# Mutating a minibinder against a DUF4251 domain-containing protein

The target is a DUF4251 domain-containing protein from Nostocales.

Target sequence: MKSLIQSCLFLSLLLVGCSEEAIAKPGKQKICSYPIEEDSNTNKVYVYKKFGISMEMPDNLASMLLQDGSIDIIDRGTYKLLQCPQHSRQGRGAPGTRISWADDTVYFKSFNIKENVDLYIRNEGGDYPTYLIILRLVNKKGQLIDVNIYDEGPITEDSVKGYIKDYIELGKKIEFLD

Starting binder sequence: MDEKKKKVLESLNMTEEEFESFVEVGKKLGLSEDEVIEKYLKWVEEAKEAGADTPFLNLNGKYRKPTPEDIEKFLKQ

Predicted structure:
Amino acid sequence: MKSLIQSCLFLSLLLVGCSEEAIAKPGKQKICSYPIEEDSNTNKVYVYKKFGISMEMPDNLASMLLQDGSIDIIDRGTYKLLQCPQHSRQGRGAPGTRISWADDTVYFKSFNIKENVDLYIRNEGGDYPTYLIILRLVNKKGQLIDVNIYDEGPITEDSVKGYIKDYIELGKKIEFLD
Amino acid sequence: MDEKKKKVLESLNMTEEEFESFVEVGKKLGLSEDEVIEKYLKWVEEAKEAGADTPFLNLNGKYRKPTPEDIEKFLKQ
């Protein structure tokens, strides 16, 4: 059996191969090779009029209006992959941010980040706890908004502190539109 | 002619094959091609008004191509 070191090297080679997906032959071919982009070092203010907010985030993000009226915000590499039908049949996960109208979910703890921006946390697990975290906002019309940060897996005991830091950083950069 | 179809393809970065499959699902629900086109164009406009770059079918948090079942659910809304 191959060692864990050889498995890591093999996985690295597979990742390089995956990022250079096969070049399509002439005809109706498109090349769908769009790896996840890391956050840019420069920020941009994104305006979400529907929710009466703006958010300062890396300048390499794109946003999508979902069928339920929420807005999903992802890196531009993942955005391009979603717009490229060939070679994307399996899909992938990616980190992102979602803006939605608040639902009636009950949360156990809250931390005020600034006026009209609160962090809520709920433990959802039993013996092996997982967490649900959101920012809850009140816009100038008095409407309640939830903002959540997500990735492929659940928020666990090992990851929750990192997520709290990410939520606090994001919450500080939310502004409300007139 | 097909200017509205072309706009849908460009706005949603959709192939003709993908569009034809969406129309086929719509036809099974009693929608014409024009009605499917208008539904997508309305959604594109709503996305821009909301501050988003494009509409998207959120498929249970997965970033993949929609299936016929996903399209059916969208068109029934």
């Amino acid at each position: 059996m191959k060692s864990l070191i050889q498995s890591c090297l093999f996985l690295s080679l597979l990742l390089v191969g995956c990022s250079e997906e096969a070049i399509a032959k002439p005809g109706k071919q498109k090349i769908c090779s769009y790896p996840i982009e890391e956050d840019s070092n420069t920020n941009k203010v994104y305006v979400y009029k529907k929710f009466g907010i703006s958010m300062e985030m890396p300048d390499n993000l794109a946003s999508m209006l979902l069928q339920d009226g929420s807005i999903d915000i992802i890196d531009r590499g993942t955005y391009k992959l979603l717009q490229c039908p060939q070679h994307s049949r399996q899909g992938r996960g990616a980190p992102g941010t979602r803006i939605s109208w608040a639902d009636d979910t009950v949360y156990f703890k809250s931390f005020n980040i600034k006026e009209n921006v609160d962090l809520y946390i709920r433990n959802e697990g039993g013996d092996y706890p997982t967490y649900l975290i959101i920012l809850r906002l009140v816009n100038k019309k008095g409407q309640l908004i939830d903002v959540n940060i997500y990735d492929e897996g659940p928020i666990t005991e090992d990851s929750v502190k990192g997520y709290i830091k990410d939520y606090i950083e994001l919450g500080k950069k939310i502004e409300f539109l007139d | 002619m097909d200017e509205k179809k072309k706009k849908v393809l460009e706005s949603l970065n959709m192939t003709e094959e993908e569009f034809e499959s969406f129309v086929e699902v719509g036809k099974k629900l009693g929608l014409s091609e024009d009605e499917v086109i208008e539904k997508y164009l309305k959604w594109v406009e709503e996305a821009k008004e909301a501050g988003a770059d494009t509409p998207f079918l959120n498929l249970n948090g997965k970033y993949r191509k929609p299936t016929p079942e996903d399209i059916e659910k969208f068109l029934k809304q």

All structures and outcomes here are computed predictions, and none has been tested by experiment.

## Step 1: p.Asn58Glu

What happens to binding when the binder carries p.Asn58Glu? It is predicted to stay level, so the starting design remains the running best.

Asn58, in a binder loop, hydrogen-bonds through its backbone to target Gln67. Glutamate keeps that bond, rests against target Leu66 and forms a salt bridge with target Arg98. It also brings its negative charge near target Asp72, so attraction and repulsion may cancel.

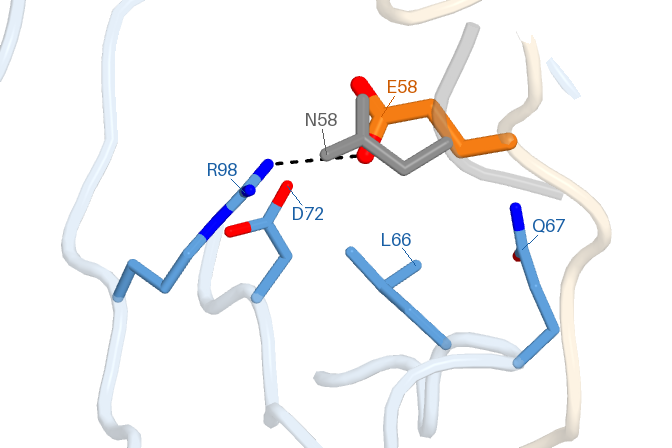
The p.Asn58Glu site, with the old side chain in gray, the new one in orange, and target Leu66, Gln67, Asp72 and Arg98 in blue. In every panel, a dashed line is a polar contact in that particular model; the discussion ignores those that don't recur across predictions.

## Step 2: p.Ala50Tyr and p.Asp53Arg

How do p.Ala50Tyr and p.Asp53Arg together change affinity? They are predicted to lower it, and both are dropped.

Binder Ala50, in the third helix, makes backbone hydrogen bonds with target Lys49 and Lys50, while binder Asp53, in the following loop, hydrogen-bonds to target Ser63. The variant cannot be placed reliably on the target. Larger side chains may disturb this close approach, but the step cannot tell us which mutation is responsible.

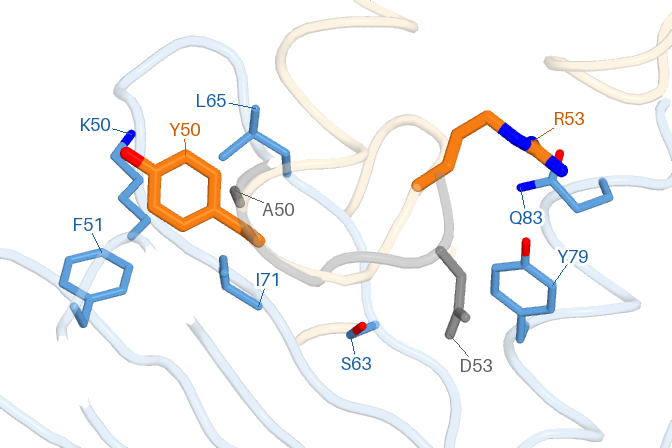
The p.Ala50Tyr and p.Asp53Arg variant laid onto the earlier pose, with target Lys50, Phe51, Ser63, Leu65, Ile71, Tyr79 and Gln83.

## Step 3: p.Thr54Lys

Tighter or looser binding after p.Thr54Lys? Tighter, by prediction, and this variant becomes the running best.

At this loop position, both threonine and lysine pair their backbone with target Ser63 and Leu65 and lean on target Tyr79. Lysine gives up contact with target Met64. Elsewhere, binder Asp53 gains contact with target Tyr79, and binder Tyr63 stops packing against target Tyr150. Lysine's long hydrocarbon stem may suit an aromatic neighbor, although the contacts offer no clear explanation.

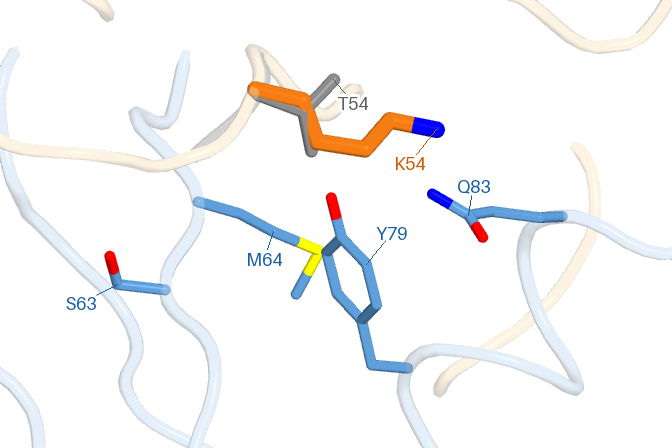
The p.Thr54Lys site with target Ser63, Met64, Tyr79 and Gln83.

## Step 4: p.Glu49Leu

Would you expect p.Glu49Leu to help this binder engage the target? No, it is predicted to hinder engagement, and the glutamate stays.

Either side chain at this third-helix position only grazes target Lys49 and Lys50. The mutation removes a negative charge near these lysines, perhaps costing some longer-range attraction. Binder Arg64 also loses contact with target Arg89.

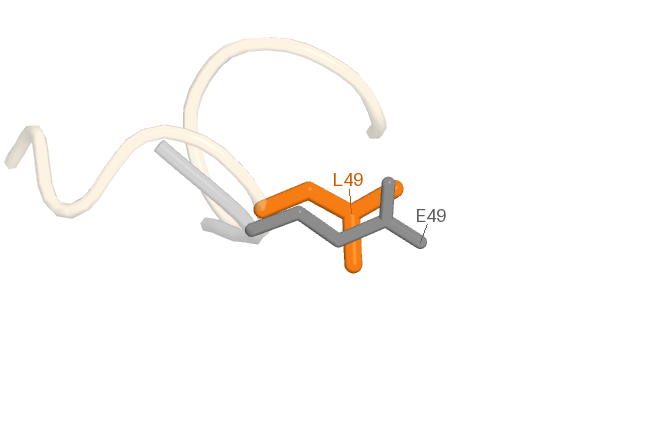
The p.Glu49Leu site, with no target residue near enough to be drawn.

## Step 5: p.Ala50Phe

If p.Ala50Phe is made, would you call the result a stronger or weaker binder? Weaker, as modelled, so the running best keeps its alanine.

Phenylalanine reaches target Lys50, Phe51, Leu65 and Ile71, a broader patch than alanine touches. However, the backbone hydrogen bonds to target Lys49 and Lys50 disappear. The ring probably holds the helix end away from its partners, which would also fit the result with tyrosine in step 2. Added hydrophobic contact need not repay lost backbone bonds.

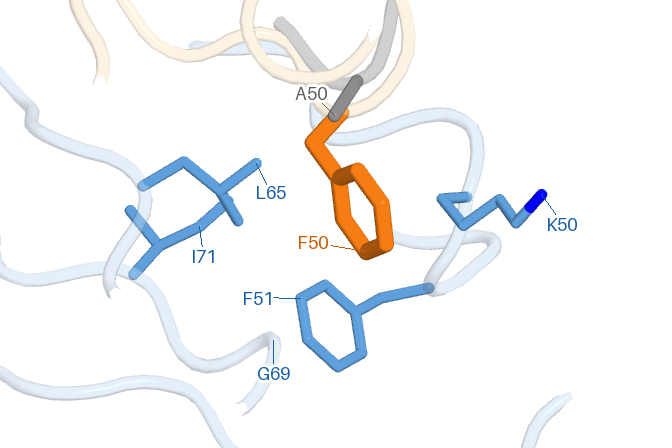
The p.Ala50Phe site, with the old binder laid onto the new pose, beside target Lys50, Phe51, Leu65, Gly69 and Ile71.

## Step 6: p.Glu46Arg and p.Gly51Tyr

What happens to binding with both p.Glu46Arg and p.Gly51Tyr? It is predicted to deteriorate sharply, and neither is kept.

Binder Glu46, in the third helix, lightly brushes target Leu65, and binder Gly51, in the loop, skims target Val47, Tyr48 and Ser63. The variant has no dependable bound arrangement, so explanations are tentative. Arginine might be repelled by the target's lysines, or tyrosine might disrupt a turn that needs glycine's flexibility.

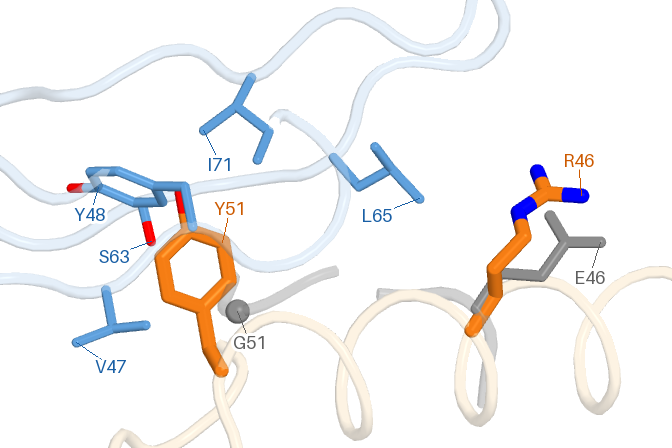
The p.Glu46Arg and p.Gly51Tyr variant laid onto the earlier pose, with target Val47, Tyr48, Ser63, Leu65 and Ile71.

## Step 7: p.Trp43Phe and p.Lys62Asn

How do p.Trp43Phe and p.Lys62Asn change affinity? They are predicted to raise it, and both join p.Thr54Lys in the running best.

In the third helix, phenylalanine covers target Leu65, Leu66 and Gln67, as tryptophan does. In the loop, binder residue 62 trades faint contact with target Gln90 and Arg92 for faint contact with target Gly91. Binder Asn13 also gains a hydrogen bond to target Gln83. The smaller ring may fit more easily, or shedding a positive charge near an arginine may help, but neither mutation can be credited alone.

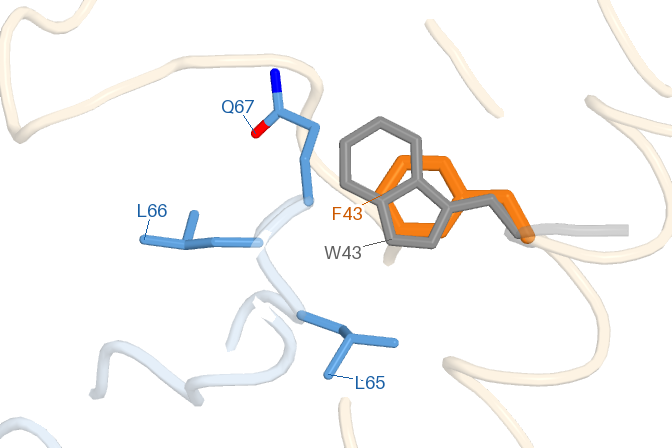
The p.Trp43Phe site with target Leu65, Leu66 and Gln67.

## Step 8: p.Asn58Gly

Tighter or looser after p.Asn58Gly? The prediction is tighter, and glycine enters the running best.

This position loses its backbone hydrogen bond to target Gln67 and now only skirts target Leu66, Gln67 and Arg89. The gains lie elsewhere: binder Glu46 forms a salt bridge with target Lys50 and settles against target Leu65, while binder Phe56 meets target Arg89. Hydrogen bonds to target Gln83 are lost. Since glutamate here brings no benefit, glycine's backbone freedom may be what lets the binder sit better.

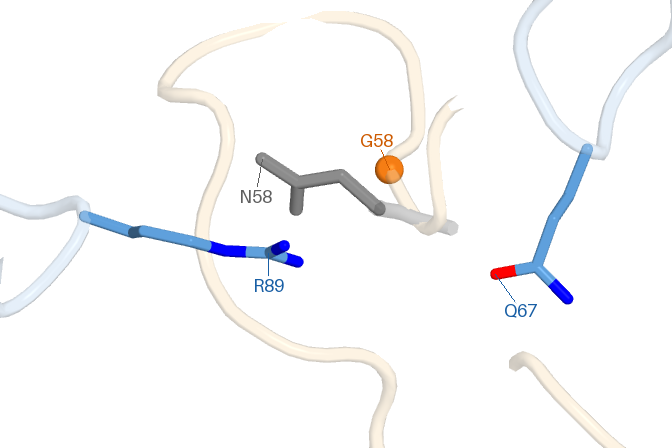
The p.Asn58Gly site with target Gln67 and Arg89.

## Step 9: p.Ala52Val and p.Phe56Asn

Would you expect p.Ala52Val with p.Phe56Asn to help engagement? No, the pair is predicted to hinder it severely and is discarded.

Both lie in the binder loop that runs along a target strand. Valine adds target Ser63 and Ile71 to alanine's contacts with target Met64 and Leu65. Asparagine keeps the backbone bond to target Leu65 but loses the ring's contacts with target Leu66, Leu82 and Arg89. Binder Ala50 also loses its backbone bonds to the target. Crowding, lost packing or both could be responsible.

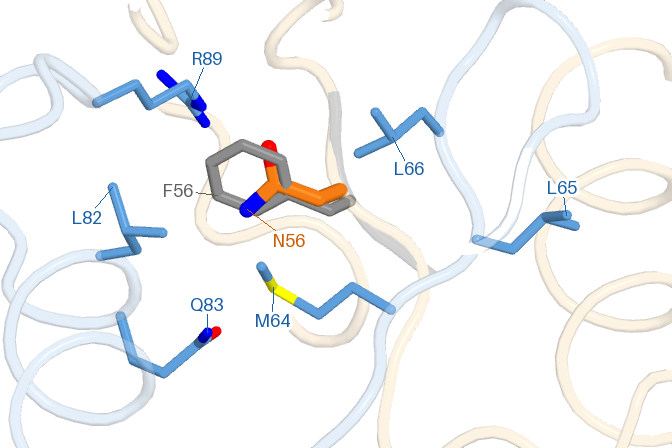
The p.Phe56Asn site with target Met64, Leu65, Leu66, Leu82, Gln83 and Arg89.

## Step 10: p.Ala52Val

If p.Ala52Val is made alone, is the binder stronger or weaker? Weaker, by prediction, though less so than with the pair, and the running best stands.

Valine touches target Tyr48, Ser63 and Ile71 as well as Met64 and Leu65. Meanwhile, target Lys50 loses its salt bridge with binder Glu46 and its backbone bond with binder Ala50. The branched side chain seems to act as a wedge that displaces the neighboring helix.

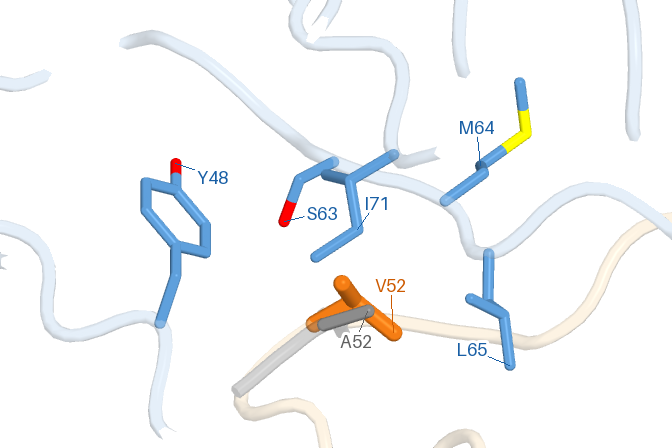
The p.Ala52Val site with target Tyr48, Ser63, Met64, Leu65 and Ile71.

## Step 11: p.Tyr40Trp and p.Pro55Ala

What happens when the binder carries p.Tyr40Trp and p.Pro55Ala? Computed binding stays about level, and neither is carried forward.

Binder Tyr40, in the third helix, only grazes target Gln67, and tryptophan finds no consistent partner. In the loop, proline and alanine alike just brush target Leu65. Both sites look peripheral, although opposing effects could be hidden within the pair.

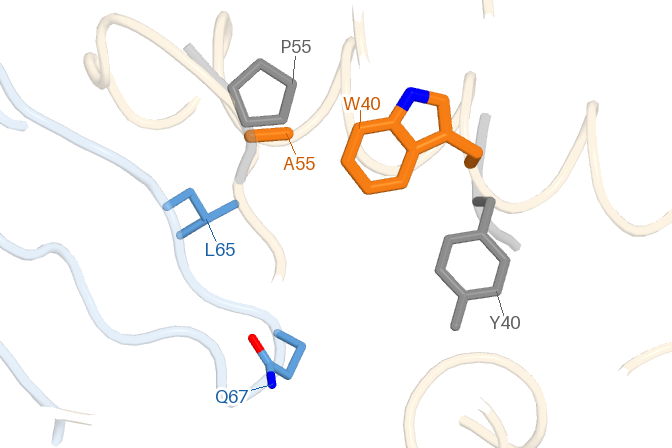
The p.Tyr40Trp and p.Pro55Ala sites with target Leu65 and Gln67.

## Step 12: p.Ala47Ser

How does p.Ala47Ser change affinity? It is expected to lower it, so alanine stays.

Both residues press from the third helix onto target Leu65. Serine, however, brings a hydroxyl to a hydrophobic contact, where it probably sheds water without gaining a hydrogen bond to the target. Packing is also lost between binder Leu59 and target Gln67, and between binder Tyr63 and target Asp72.

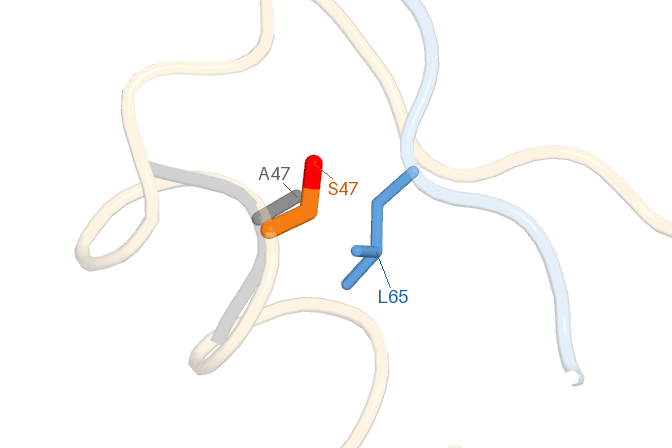
The p.Ala47Ser site with target Leu65.

## Step 13: p.Phe56Asn

Tighter or looser after p.Phe56Asn alone? Neither, really, in the prediction, and the running best keeps phenylalanine.

Asparagine retains the backbone bond with target Leu65 and contact with target Met64 and Leu66, while losing target Leu82 and Arg89. New hydrogen bonds from binder Asn13 and Lys54 to target Gln83 may compensate. Neither single mutation matches the large drop in step 9, suggesting that losing the ring becomes costly when valine also disturbs the fit.

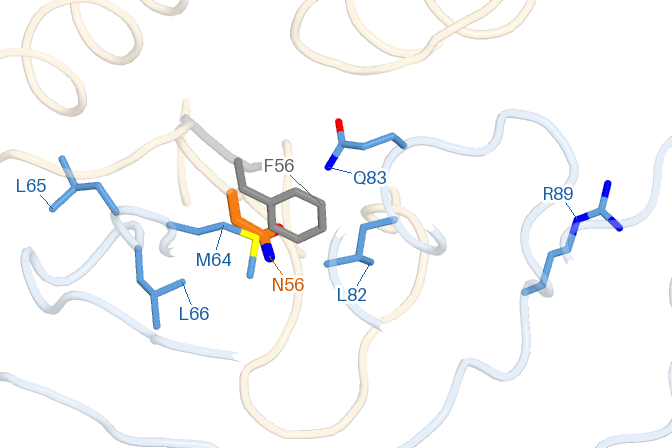
The p.Phe56Asn site beside target Met64, Leu65, Leu66, Leu82, Gln83 and Arg89.

## Step 14: p.Gly61Asp

Would you expect p.Gly61Asp to help engagement? No, modelled engagement seems unaffected, and the mutation is left behind.

This loop glycine lies just within reach of target Arg98. Aspartate skims target Gly93 and Arg98 without forming a salt bridge. Binder Asn62 gains a backbone bond with target Arg92, but binder Glu46 loses its salt bridge to target Lys50, so the shifts may balance.

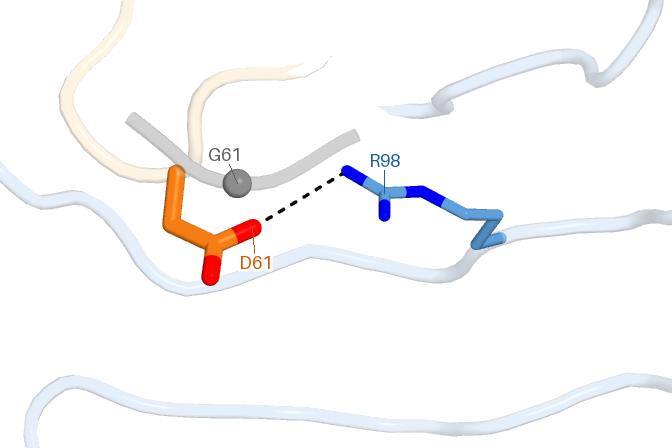
The p.Gly61Asp site with target Arg98.

## Step 15: p.Leu59Ile

With p.Leu59Ile, would you call the binder stronger or weaker? Neither; predicted binding is comparable, and the running best is unchanged.

The loop leucine rests on target Gln67, whereas isoleucine makes no lasting contact. Binder Leu57 gains a backbone hydrogen bond to that same glutamine, possibly making up the difference.

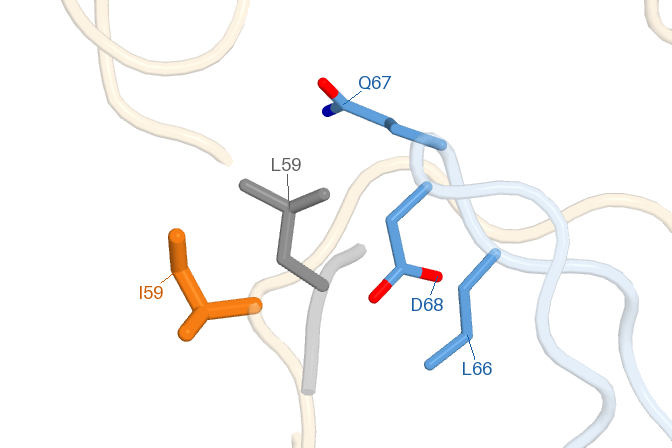
The p.Leu59Ile site with target Leu66, Gln67 and Asp68.

## Step 16: p.Leu57Ile

What happens to binding with p.Leu57Ile? It is predicted to stay level, so leucine is retained.

This loop leucine also lies against target Gln67, which isoleucine scarcely reaches. Binder Glu46 again loses its salt bridge, while other contacts appear, including binder Tyr63 with target Ile74. Neither the leucine's contact nor the salt bridge seems essential.

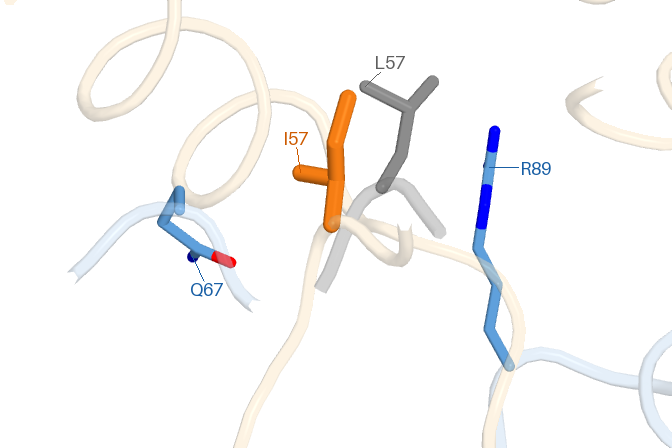
The p.Leu57Ile site with target Gln67 and Arg89.

## The resulting design

The best design overall comes from step 8 and carries p.Trp43Phe, p.Thr54Lys, p.Asn58Gly and p.Lys62Asn. It is predicted to bind far better than the start, and its interface is modelled with confidence.

Final binder sequence: MDEKKKKVLESLNMTEEEFESFVEVGKKLGLSEDEVIEKYLKFVEEAKEAGADKPFLGLNGNYRKPTPEDIEKFLKQ

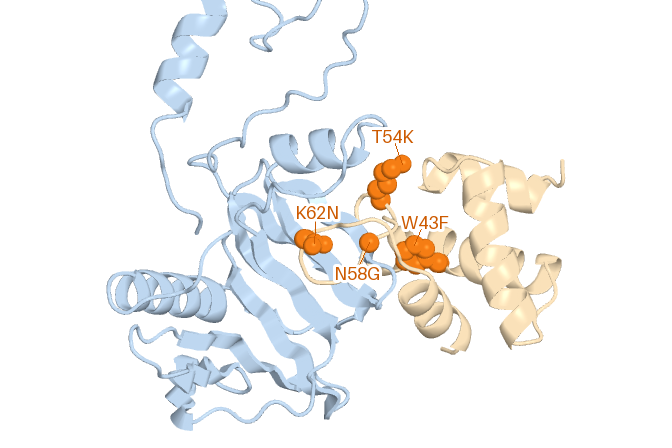
The whole final complex, with the target in pale blue, the binder in pale orange and the side chains that differ from the start as orange spheres.

## What does this target want from a binder?

The predictions favor a close backbone fit. Binder Asp53, Lys54 and Phe56 pair with the target strand at Ser63 and Leu65, and binder Ala50 bonds to the backbone of target Lys49 and Lys50. Small nonpolar side chains suit this region, with alanine favored at binder positions 47, 50 and 52.

Around that core, binder Phe43 covers target Leu65 through Gln67. Binder Tyr63, never mutated here, lies against target Met64 and Leu82 and hydrogen-bonds to target Asp72 and Tyr150. Within the binder loop, the predictions prefer lysine at 54 and glycine at 58, and tolerate the single mutations tried at 56, 57, 59 and 61.

They favor avoiding bulk at binder positions 50 and 52, a hydroxyl at 47, leucine in place of glutamate at 49, and arginine at 46 combined with tyrosine at 51. On this surface, a side chain that adds contacts is predicted to be a poor trade when it costs the backbone bonds at the end of the binder's third helix.